The target is an acetyltransferase from Prevotella bivia: MITLRYTVDEASLLQVKKYICKVSNDFNPPFIEEVKDLDMYLDKICSKAKRFEVWLDNILIGLMFAYLNEELSQIYIPFISVDRDYRKRGIARALLDQLKFFKGYSFIRLEVIKNNEALFFYRKYGFVIEENRNNKYLMKYSI

The starting binder is a nanobody, numbered sequentially along its chain: DVQLVESGGGLVQPGGSLRLSCAASESTFSKEFMAWYRQGPGEQRELVAVITPDGGTKYADSVKGRFTISRDNAKNMVYLLMSNLRPEDTAVYYCNRFWGDPWGQGTQVTVSS

Computed backbone of the complex, before any changes:
């Protein structure tokens, strides 16, 4: 039986970087190509966002960043990924479910590229399209 | 893997109170969501309460206002304070990581006149 451990803000910057490099090609375009300076990006996001980690035997296999904005009553997800070898096991759902335990927030928002298969997952989870933006949708989940 | 030891159960009259304790062996306990579950006779195990690493809480509707989950990260402890107990609260109570699979033996709570 695979035993997964879910943590918040446990992973080091090095562990986060290693994971992102490993899963970068699961994005279209690859995530590393979307950022000009990965180290600077990671320093900024890890200082401002909460990290939600999933581990198997001390190996990071899932990662979500979330900006918790009390003024907007909003949680914004700039990044969520589950290692392709561990998908379809409810891990992405479990990561999203963690956000519902933080009090004082009314909405979870994220962007998804149009025609991305993840759109089906978010709609099934309960996100609705809030805005149509060129090649992306802004999606909203009401807590 | 973390080892979890529940304690504090017992026999109590309706309207009474109990405080359950859960001791964890892992030093990373403070970074995990922790929860209490219960399983009544012939029933499925159900979620009772959840506590986030930062102390946020959520409760099942059946226990809201009567039960309080708390944690002491320095001692690797989670607690469930149960007040105004009812016969339907009779169950084996389990502490676990919110998404954890290995279960302890639990602690029996019996509410009866």
């Amino acid at each position: 039986m695979i035993t997964l451990r879910y943590t918040v803000d446990e992973a080091s910057l090095l562990q986060v970087k290693k994971y992102i490099c490993k899963v970068s090609n699961d994005f279209n375009p690859p995530f590393i190509e979307e950022v000009k300076d990965l180290d600077m990006y990671l320093d900024k996001i890890c200082s401002k966002a909460k990290r939600f980690e999933v581990w198997l035997d001390n190996i990071l296999i899932g990662l979500m960043f979330a900006y918790l904005n009390e003024e907007l009553s909003q949680i914004y997800i700039p990044f969520i990924s589950v290692d392709r070898d561990y998908r379809k096991r409810g891990i992405a759902r479990a990561l999203l479910d963690q956000l519902k335990f933080f009090k004082g927030y009314s909405f979870i928002r994220l962007e998804v590229i149009k025609n991305n298969e993840a759109l089906f997952f978010y709609r099934k989870y309960g996100f609705v399209i809030e805005e149509n933006r060129n090649n992306k949708y802004l999606m909203k989940y009401s807590i | 893997d973390v080892q979890l030891v529940e304690s504090g159960g017992g026999l109590v009259q309706p309207g009474g109170s109990l405080r359950l304790s859960c001791a964890a062996s892992e030093s990373t306990f403070s970074k995990e969501f922790m929860a209490w579950y219960r399983q009544g006779p012939g029933e499925q195990r159900e979620l009772v309460a959840v506590i986030t690493p930062d102390g946020g809480t959520k409760y099942a509707d059946s226990v809201k206002g009567r039960f309080t989950i708390s944690r002491d990260n320095a001692k690797n402890m989670v607690y469930l304070l149960m007040s105004n107990l009812r016969p339907e609260d009779t169950a084996v109570y389990y502490c676990n990581r919110f998404w954890g699979d290995p279960w302890g033996q639990g602690t029996q709570v019996t509410v009866s006149s």

Every gain, loss and tie described here, like every structure, is computed rather than measured.

## Round 1

What happens when the binder takes alanine in place of Thr52, tryptophan in place of Phe98 and leucine in place of Asp101? It ranks lower. Neither version docks reliably, so contacts cannot explain why. Swaps carry forward only when a design ranks higher, so the start remains the baseline.

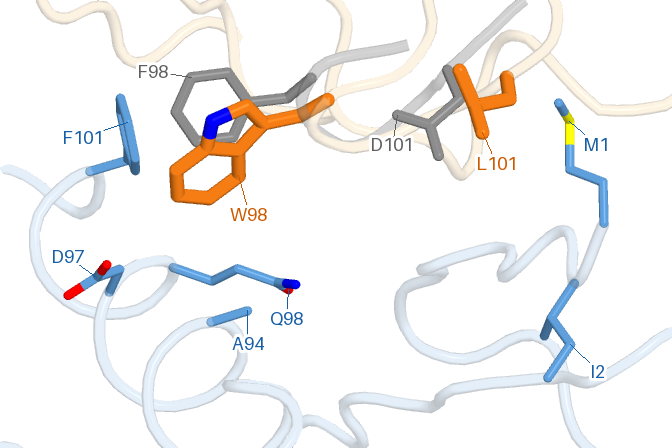
Binder Trp98 and Leu101 near target Met1 and Phe101, with old side chains gray, new ones orange and target residues blue. Only one of the repeated predictions is pictured each time, with dashes for its possible hydrogen bonds; the text goes by what most predictions agree on, which may be fewer bonds.

## Round 2

How about serine in place of Thr28, tryptophan in place of Phe98 and alanine in place of Trp99? Predicted binding improves, making this the baseline. A defined pose emerges, with the broad ring of Trp98, in CDR3, against target helix residues Ala94, Asp97, Gln98 and Phe101. Ser28 grazes target Arg5 and Glu10, while Ala99 holds no stable contact. Trp98 looks like an anchor, but it also appears in round 1, so its companions evidently matter.

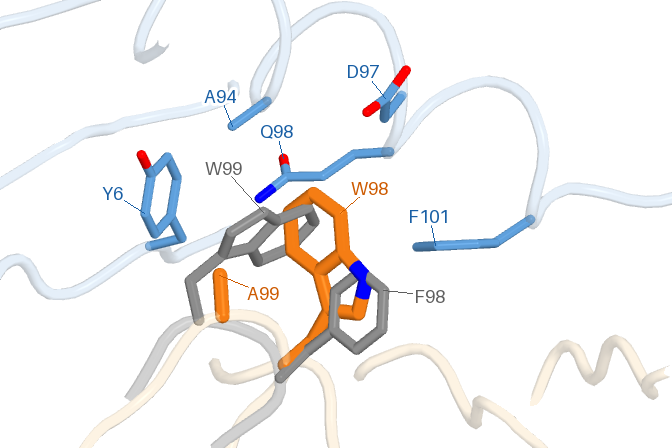
The swaps to Trp98 and Ala99 beside target Tyr6, Gln98 and Phe101.

## Round 3

Does CDR1 benefit from threonine in place of Glu32 and aspartate in place of Phe33? No, the design ranks far lower, and its placement becomes uncertain. In the baseline, Glu32 rests against target Arg5, and Phe33 nestles among target Val8, Phe52, Gln98, Phe101 and Phe102. Burying a charge in that mostly oily patch is probably costly.

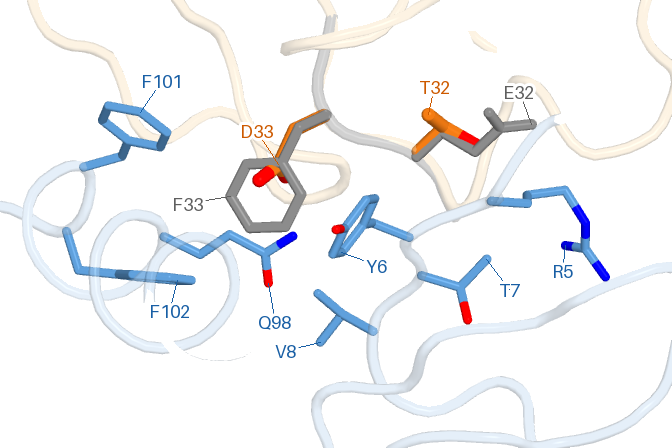
Thr32 and Asp33 overlaid on the baseline pose, near target Arg5, Val8 and Phe102.

## Round 4

What of tyrosine in place of Phe33, serine in place of Thr52 and arginine in place of Asp101? Predicted binding is sharply reduced, with no dependable pose. Binder Asp101 has no lasting contact to lose, but Thr52 leans on target Phe101 and Phe102. Removing its methyl group while adding a hydroxyl at position 33 may spoil the nonpolar fit.

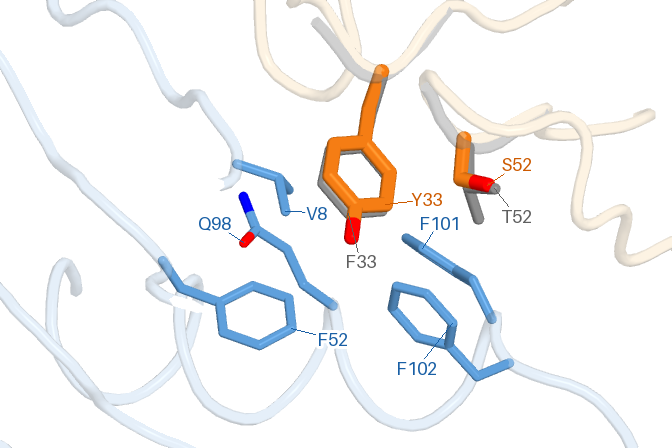
Tyr33 and Ser52 overlaid on the baseline pose, near target Phe52, Phe101 and Phe102.

## Round 5

How does the binder fare with serine in place of Thr57 and leucine in place of Asp101? It ranks higher, and both swaps join the baseline. Thr57's hydrogen bond to target Lys103 fades to a glancing touch, while Leu101 gains packing against target Met1. The new hydrophobic contact plausibly outweighs the lost bond.

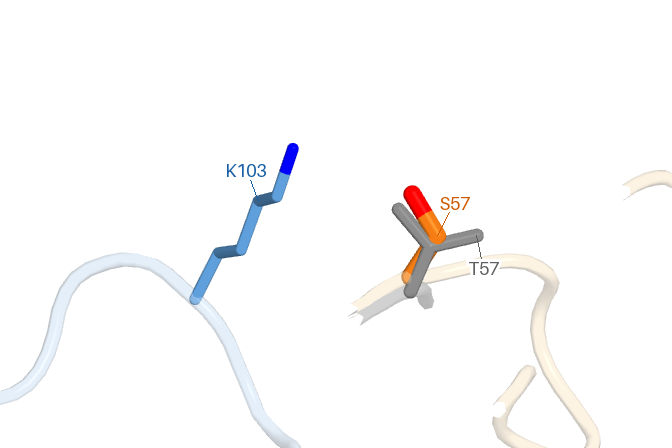
Serine in place of Thr57, beside target Lys103.

## Round 6

What does valine in place of Glu32 do? It improves predicted binding and is kept. Glutamate lies against target Arg5, whereas valine only brushes target Tyr6 and Thr7. Binder Ser28 also shifts its hydrogen bond from target Arg5 to Glu10. A small, uncharged side chain may sit more easily beside this strand.

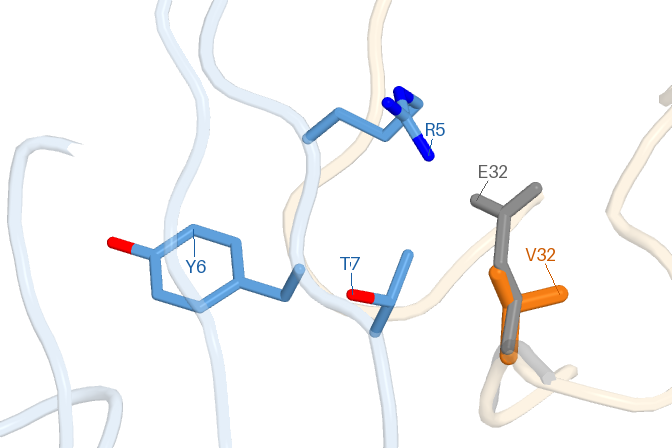
Valine in place of Glu32, beside target Arg5, Tyr6 and Thr7.

## Round 7

In CDR2, what follows from alanine in place of Thr52 and glycine in place of Lys58? The design ranks much lower. Ala52 still meets target Phe102 but loses Phe101. Gly58 gives up lysine's hydrogen bond to the target Lys100 backbone and scarcely reaches Phe101. Trimming both side chains may leave that ring poorly covered.

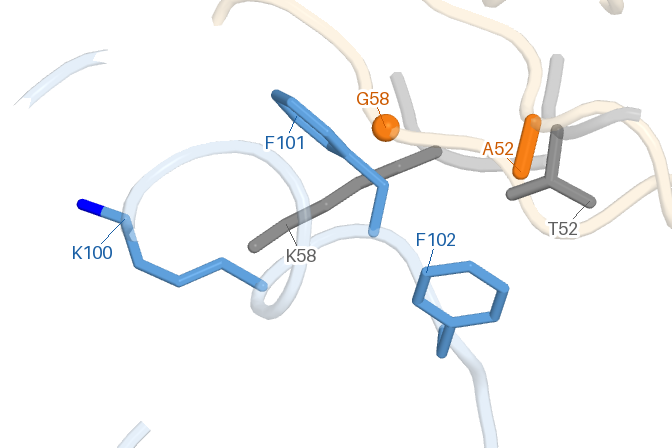
The swaps to Ala52 and Gly58 beside target Lys100, Phe101 and Phe102.

## Round 8

What if the starting residues return, with threonine in place of Ser28 and glutamate in place of Val32? Predicted binding is reduced. Glu32 lies against target Arg5 again, and Thr28 hydrogen-bonds to that arginine while merely packing against target Glu10. This roughly reverses round 6, suggesting a preference for valine together with the bond to Glu10.

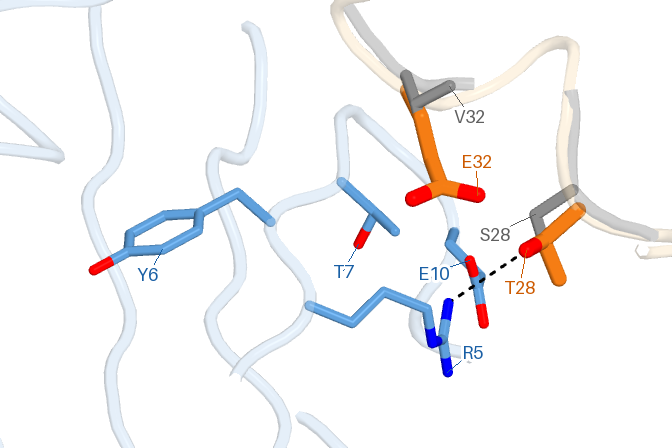
The swaps to Thr28 and Glu32 beside target Arg5 and Glu10.

## Round 9

Do isoleucine in place of Val32 and serine in place of Phe33 help? Predicted binding falls steeply, and no clear pose remains. Isoleucine enlarges a residue with little target contact, while serine is probably too small and polar to fill phenylalanine's space beside target Val8 and Phe102.

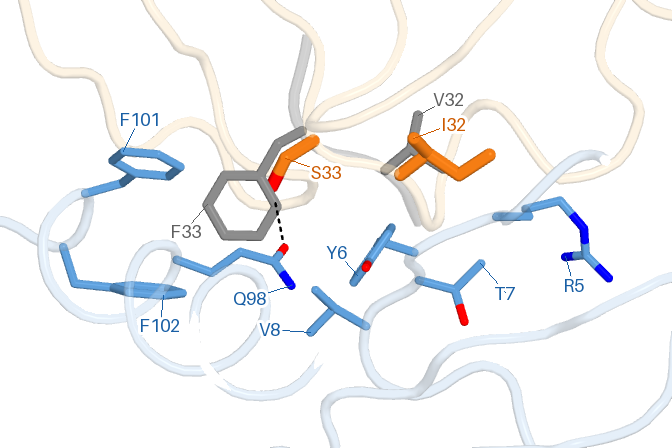
The swaps to Ile32 and Ser33 beside target Thr7, Val8 and Phe102.

## Round 10

How do tyrosines in place of both Phe33 and Thr52 perform? They rank far below the baseline, leaving the pose unresolved. Both original residues press on target Phe101 and Phe102, so larger, hydroxyl-tipped replacements may crowd this spot.

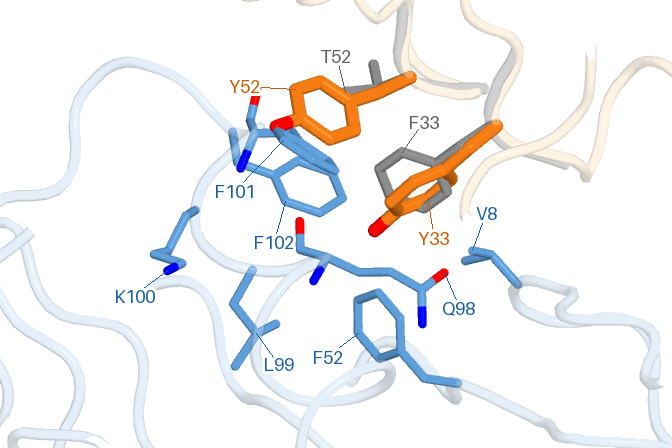
Tyr33 and Tyr52 overlaid on the baseline pose, near target Gln98, Phe101 and Phe102.

## Round 11

What comes of aspartate in place of Phe33 and serine in place of Arg97? A large reduction in predicted binding, without a trustworthy pose. Binder Arg97 only skims target Thr3 and Arg5, so the likelier cause is again a charge in Phe33's hydrophobic patch.

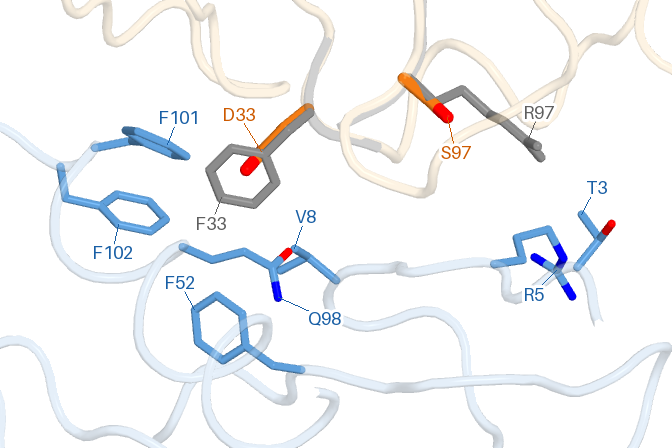
Asp33 and Ser97 overlaid on the baseline pose, near target Arg5, Val8 and Phe101.

## Round 12

What does alanine in place of Thr52 do alone? It ranks lower, though less dramatically than in round 7. Contact with target Phe102 survives, that with Phe101 goes, and binder Lys58 loses its hydrogen bond to the target Lys100 backbone. Threonine's branched side chain seems to help seat CDR2.

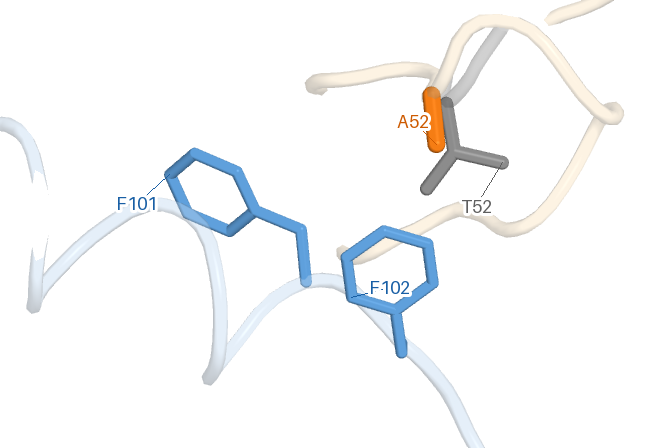
Alanine in place of Thr52, beside target Phe101 and Phe102.

## Round 13

And glycine in place of Lys58 alone? Predicted binding is essentially unchanged, so the baseline keeps lysine. The bond to target Lys100 and most contact with target Phe101 disappear. In apparent compensation, binder Val32 settles against target Thr7, while Trp98 reaches target Tyr6 and hydrogen-bonds to the backbone of target Ala94.

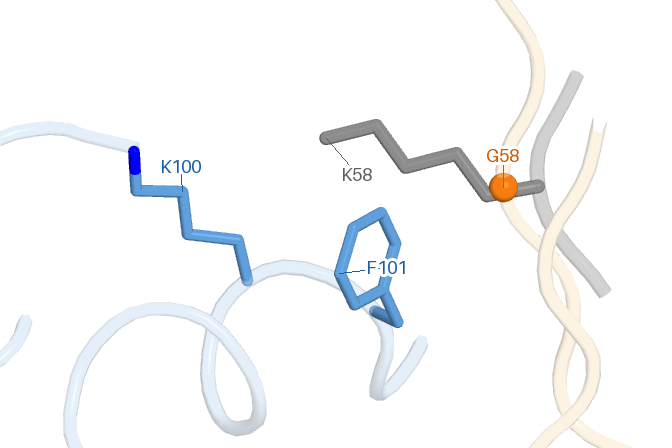
Glycine in place of Lys58, beside target Lys100 and Phe101.

## Round 14

Where do isoleucine in place of Phe33 and asparagine in place of Arg97 leave the design? Far lower in the ranking. Of phenylalanine's target partners, Ile33 retains only Gln98, and binder Lys58 loses its hydrogen bond. Asn97, Trp98 and Gly100 gain hydrogen bonds to the target backbone at Tyr6, Ala94 and Leu4, respectively, but these apparently cannot replace the aromatic packing.

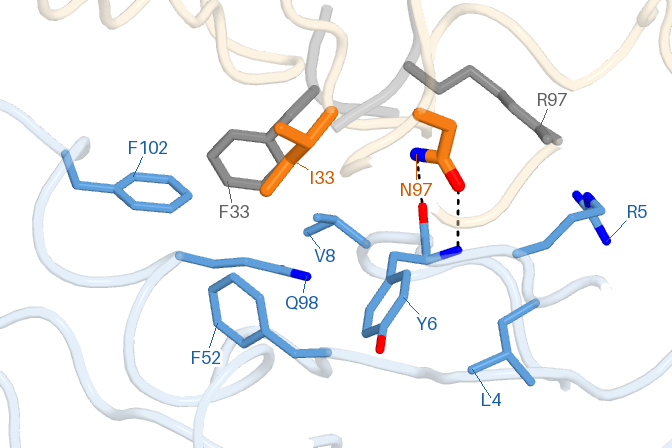
The swaps to Ile33 and Asn97 beside target Tyr6, Val8 and Gln98.

## Round 15

Do leucines in place of Phe33 and Val50 suit the site? Predicted binding is greatly reduced, and the pose is doubtful. Both original residues contact target Phe101. Leucine keeps them hydrophobic, so shape probably matters too: it lacks phenylalanine's flat face and is bulkier than valine.

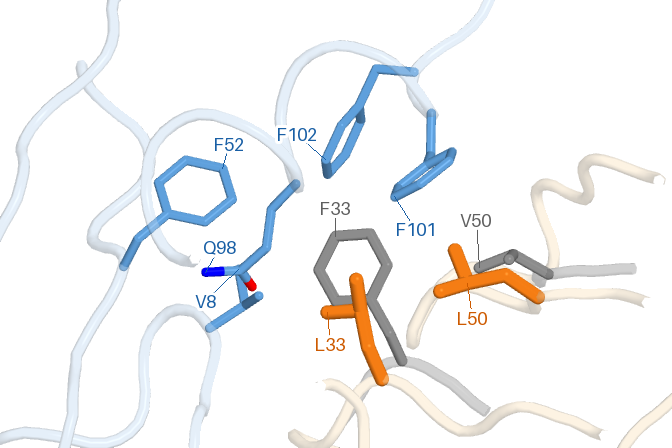
The swaps to Leu33 and Leu50 beside target Val8, Phe101 and Phe102.

## Round 16

What is the effect of glutamate in place of Lys31? The design ranks much lower and no longer docks convincingly. Lys31 pairs its backbone with target Val8 and hydrogen-bonds to the backbone of target Asp9. Glutamate could in principle keep the pairing, but target Asp9 and Glu10 likely repel its negative charge.

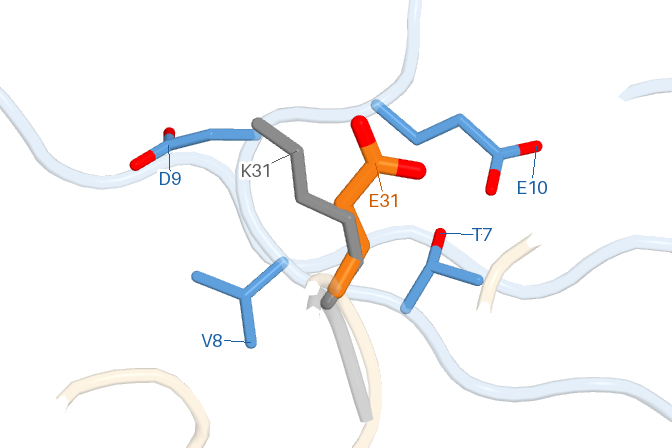
Glutamate in place of Lys31, beside target Val8, Asp9 and Glu10.

## Round 17

How about aspartate in place of Phe33, tyrosine in place of Asp54 and phenylalanine in place of Leu101? Predicted binding drops heavily, with no settled pose. These swaps remove Phe33's ring, Asp54's salt bridge to target Lys50 and the leucine resting on target Met1. Any could contribute, though every Asp33 variant has fared similarly.

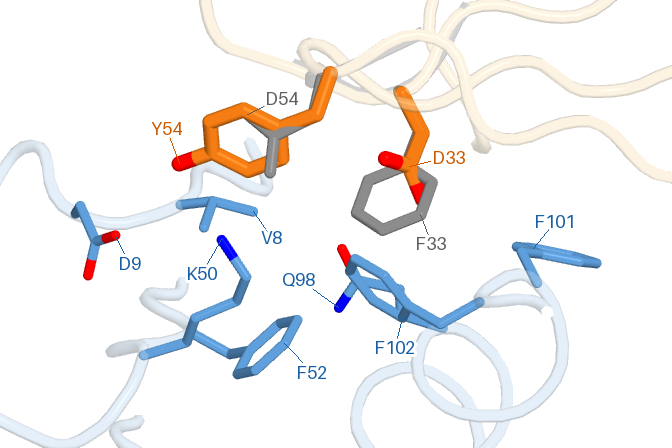
Asp33 and Tyr54 overlaid on the baseline pose, near target Val8, Lys50 and Phe52.

## Round 18

What happens with leucine in place of Pro53 and glycine in place of Lys58? The design ranks far higher, and both swaps are kept. Leu53 meets target Val8, as proline does, while Gly58 sheds the bond to target Lys100 and most contact with target Phe101.

Elsewhere, binder Glu26 gains a salt bridge to target Arg5, Val32 packs against target Thr7, and Arg97 hydrogen-bonds to the target Leu4 backbone. Binder Phe33 and Thr52 lose target Phe52 and Phe102, respectively. Since Gly58 alone is neutral, leucine, perhaps helped by glycine, may reseat the binder along the strand.

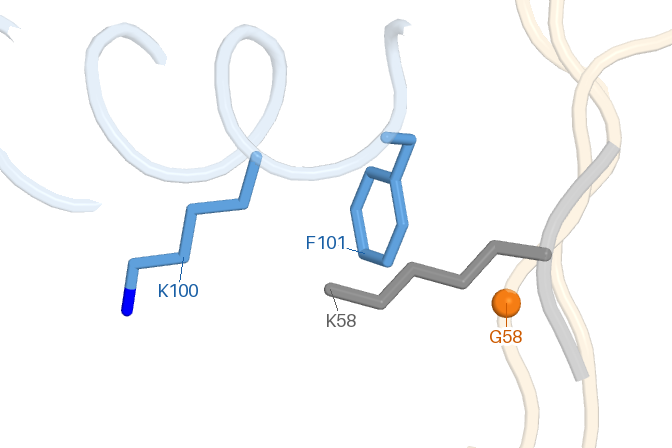
The swap to Gly58 beside target Lys100 and Phe101.

## What the predictions favor

The best design comes from round 18 and ranks far above the start, carrying Ser28, Val32, Leu53, Ser57, Gly58, Trp98, Ala99 and Leu101: DVQLVESGGGLVQPGGSLRLSCAASESSFSKVFMAWYRQGPGEQRELVAVITLDGGSGYADSVKGRFTISRDNAKNMVYLLMSNLRPEDTAVYYCNRWAGLPWGQGTQVTVSS

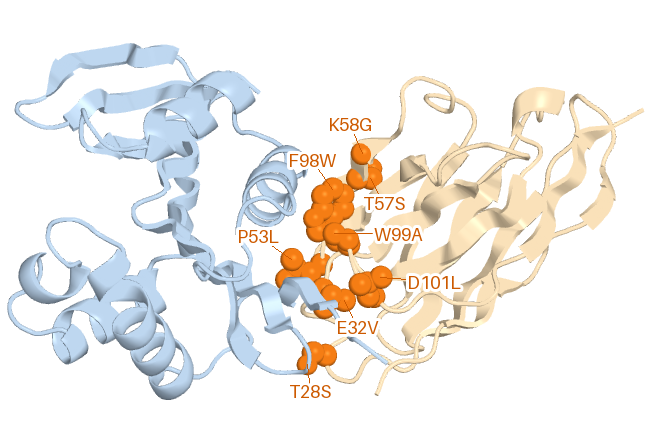
The final complex, with the target pale blue, the binder pale orange and changed side chains as orange spheres.

The predictions favor a binder that covers both the target's helix around Phe101 and its N-terminal strand. On the helix side, that means phenylalanine at binder position 33 and tryptophan at 98, supported by compact, branched Val50 and Thr52. The lysine at 58 appears dispensable while Thr52 is present.

Along the strand, they favor backbone pairing from binder Lys31 and Leu101 to target Val8 and Leu4, with nonpolar side chains at binder positions 32, 53 and 101. Polar contacts complete the edge, with binder Glu26 meeting target Arg5 and binder Ser28 meeting target Glu10.

They disfavor glutamate at binder positions 31 and 32, and alanine at 52. Every design that replaces Phe33 ranks far lower, so although it is never changed alone, that ring looks like the residue most worth preserving.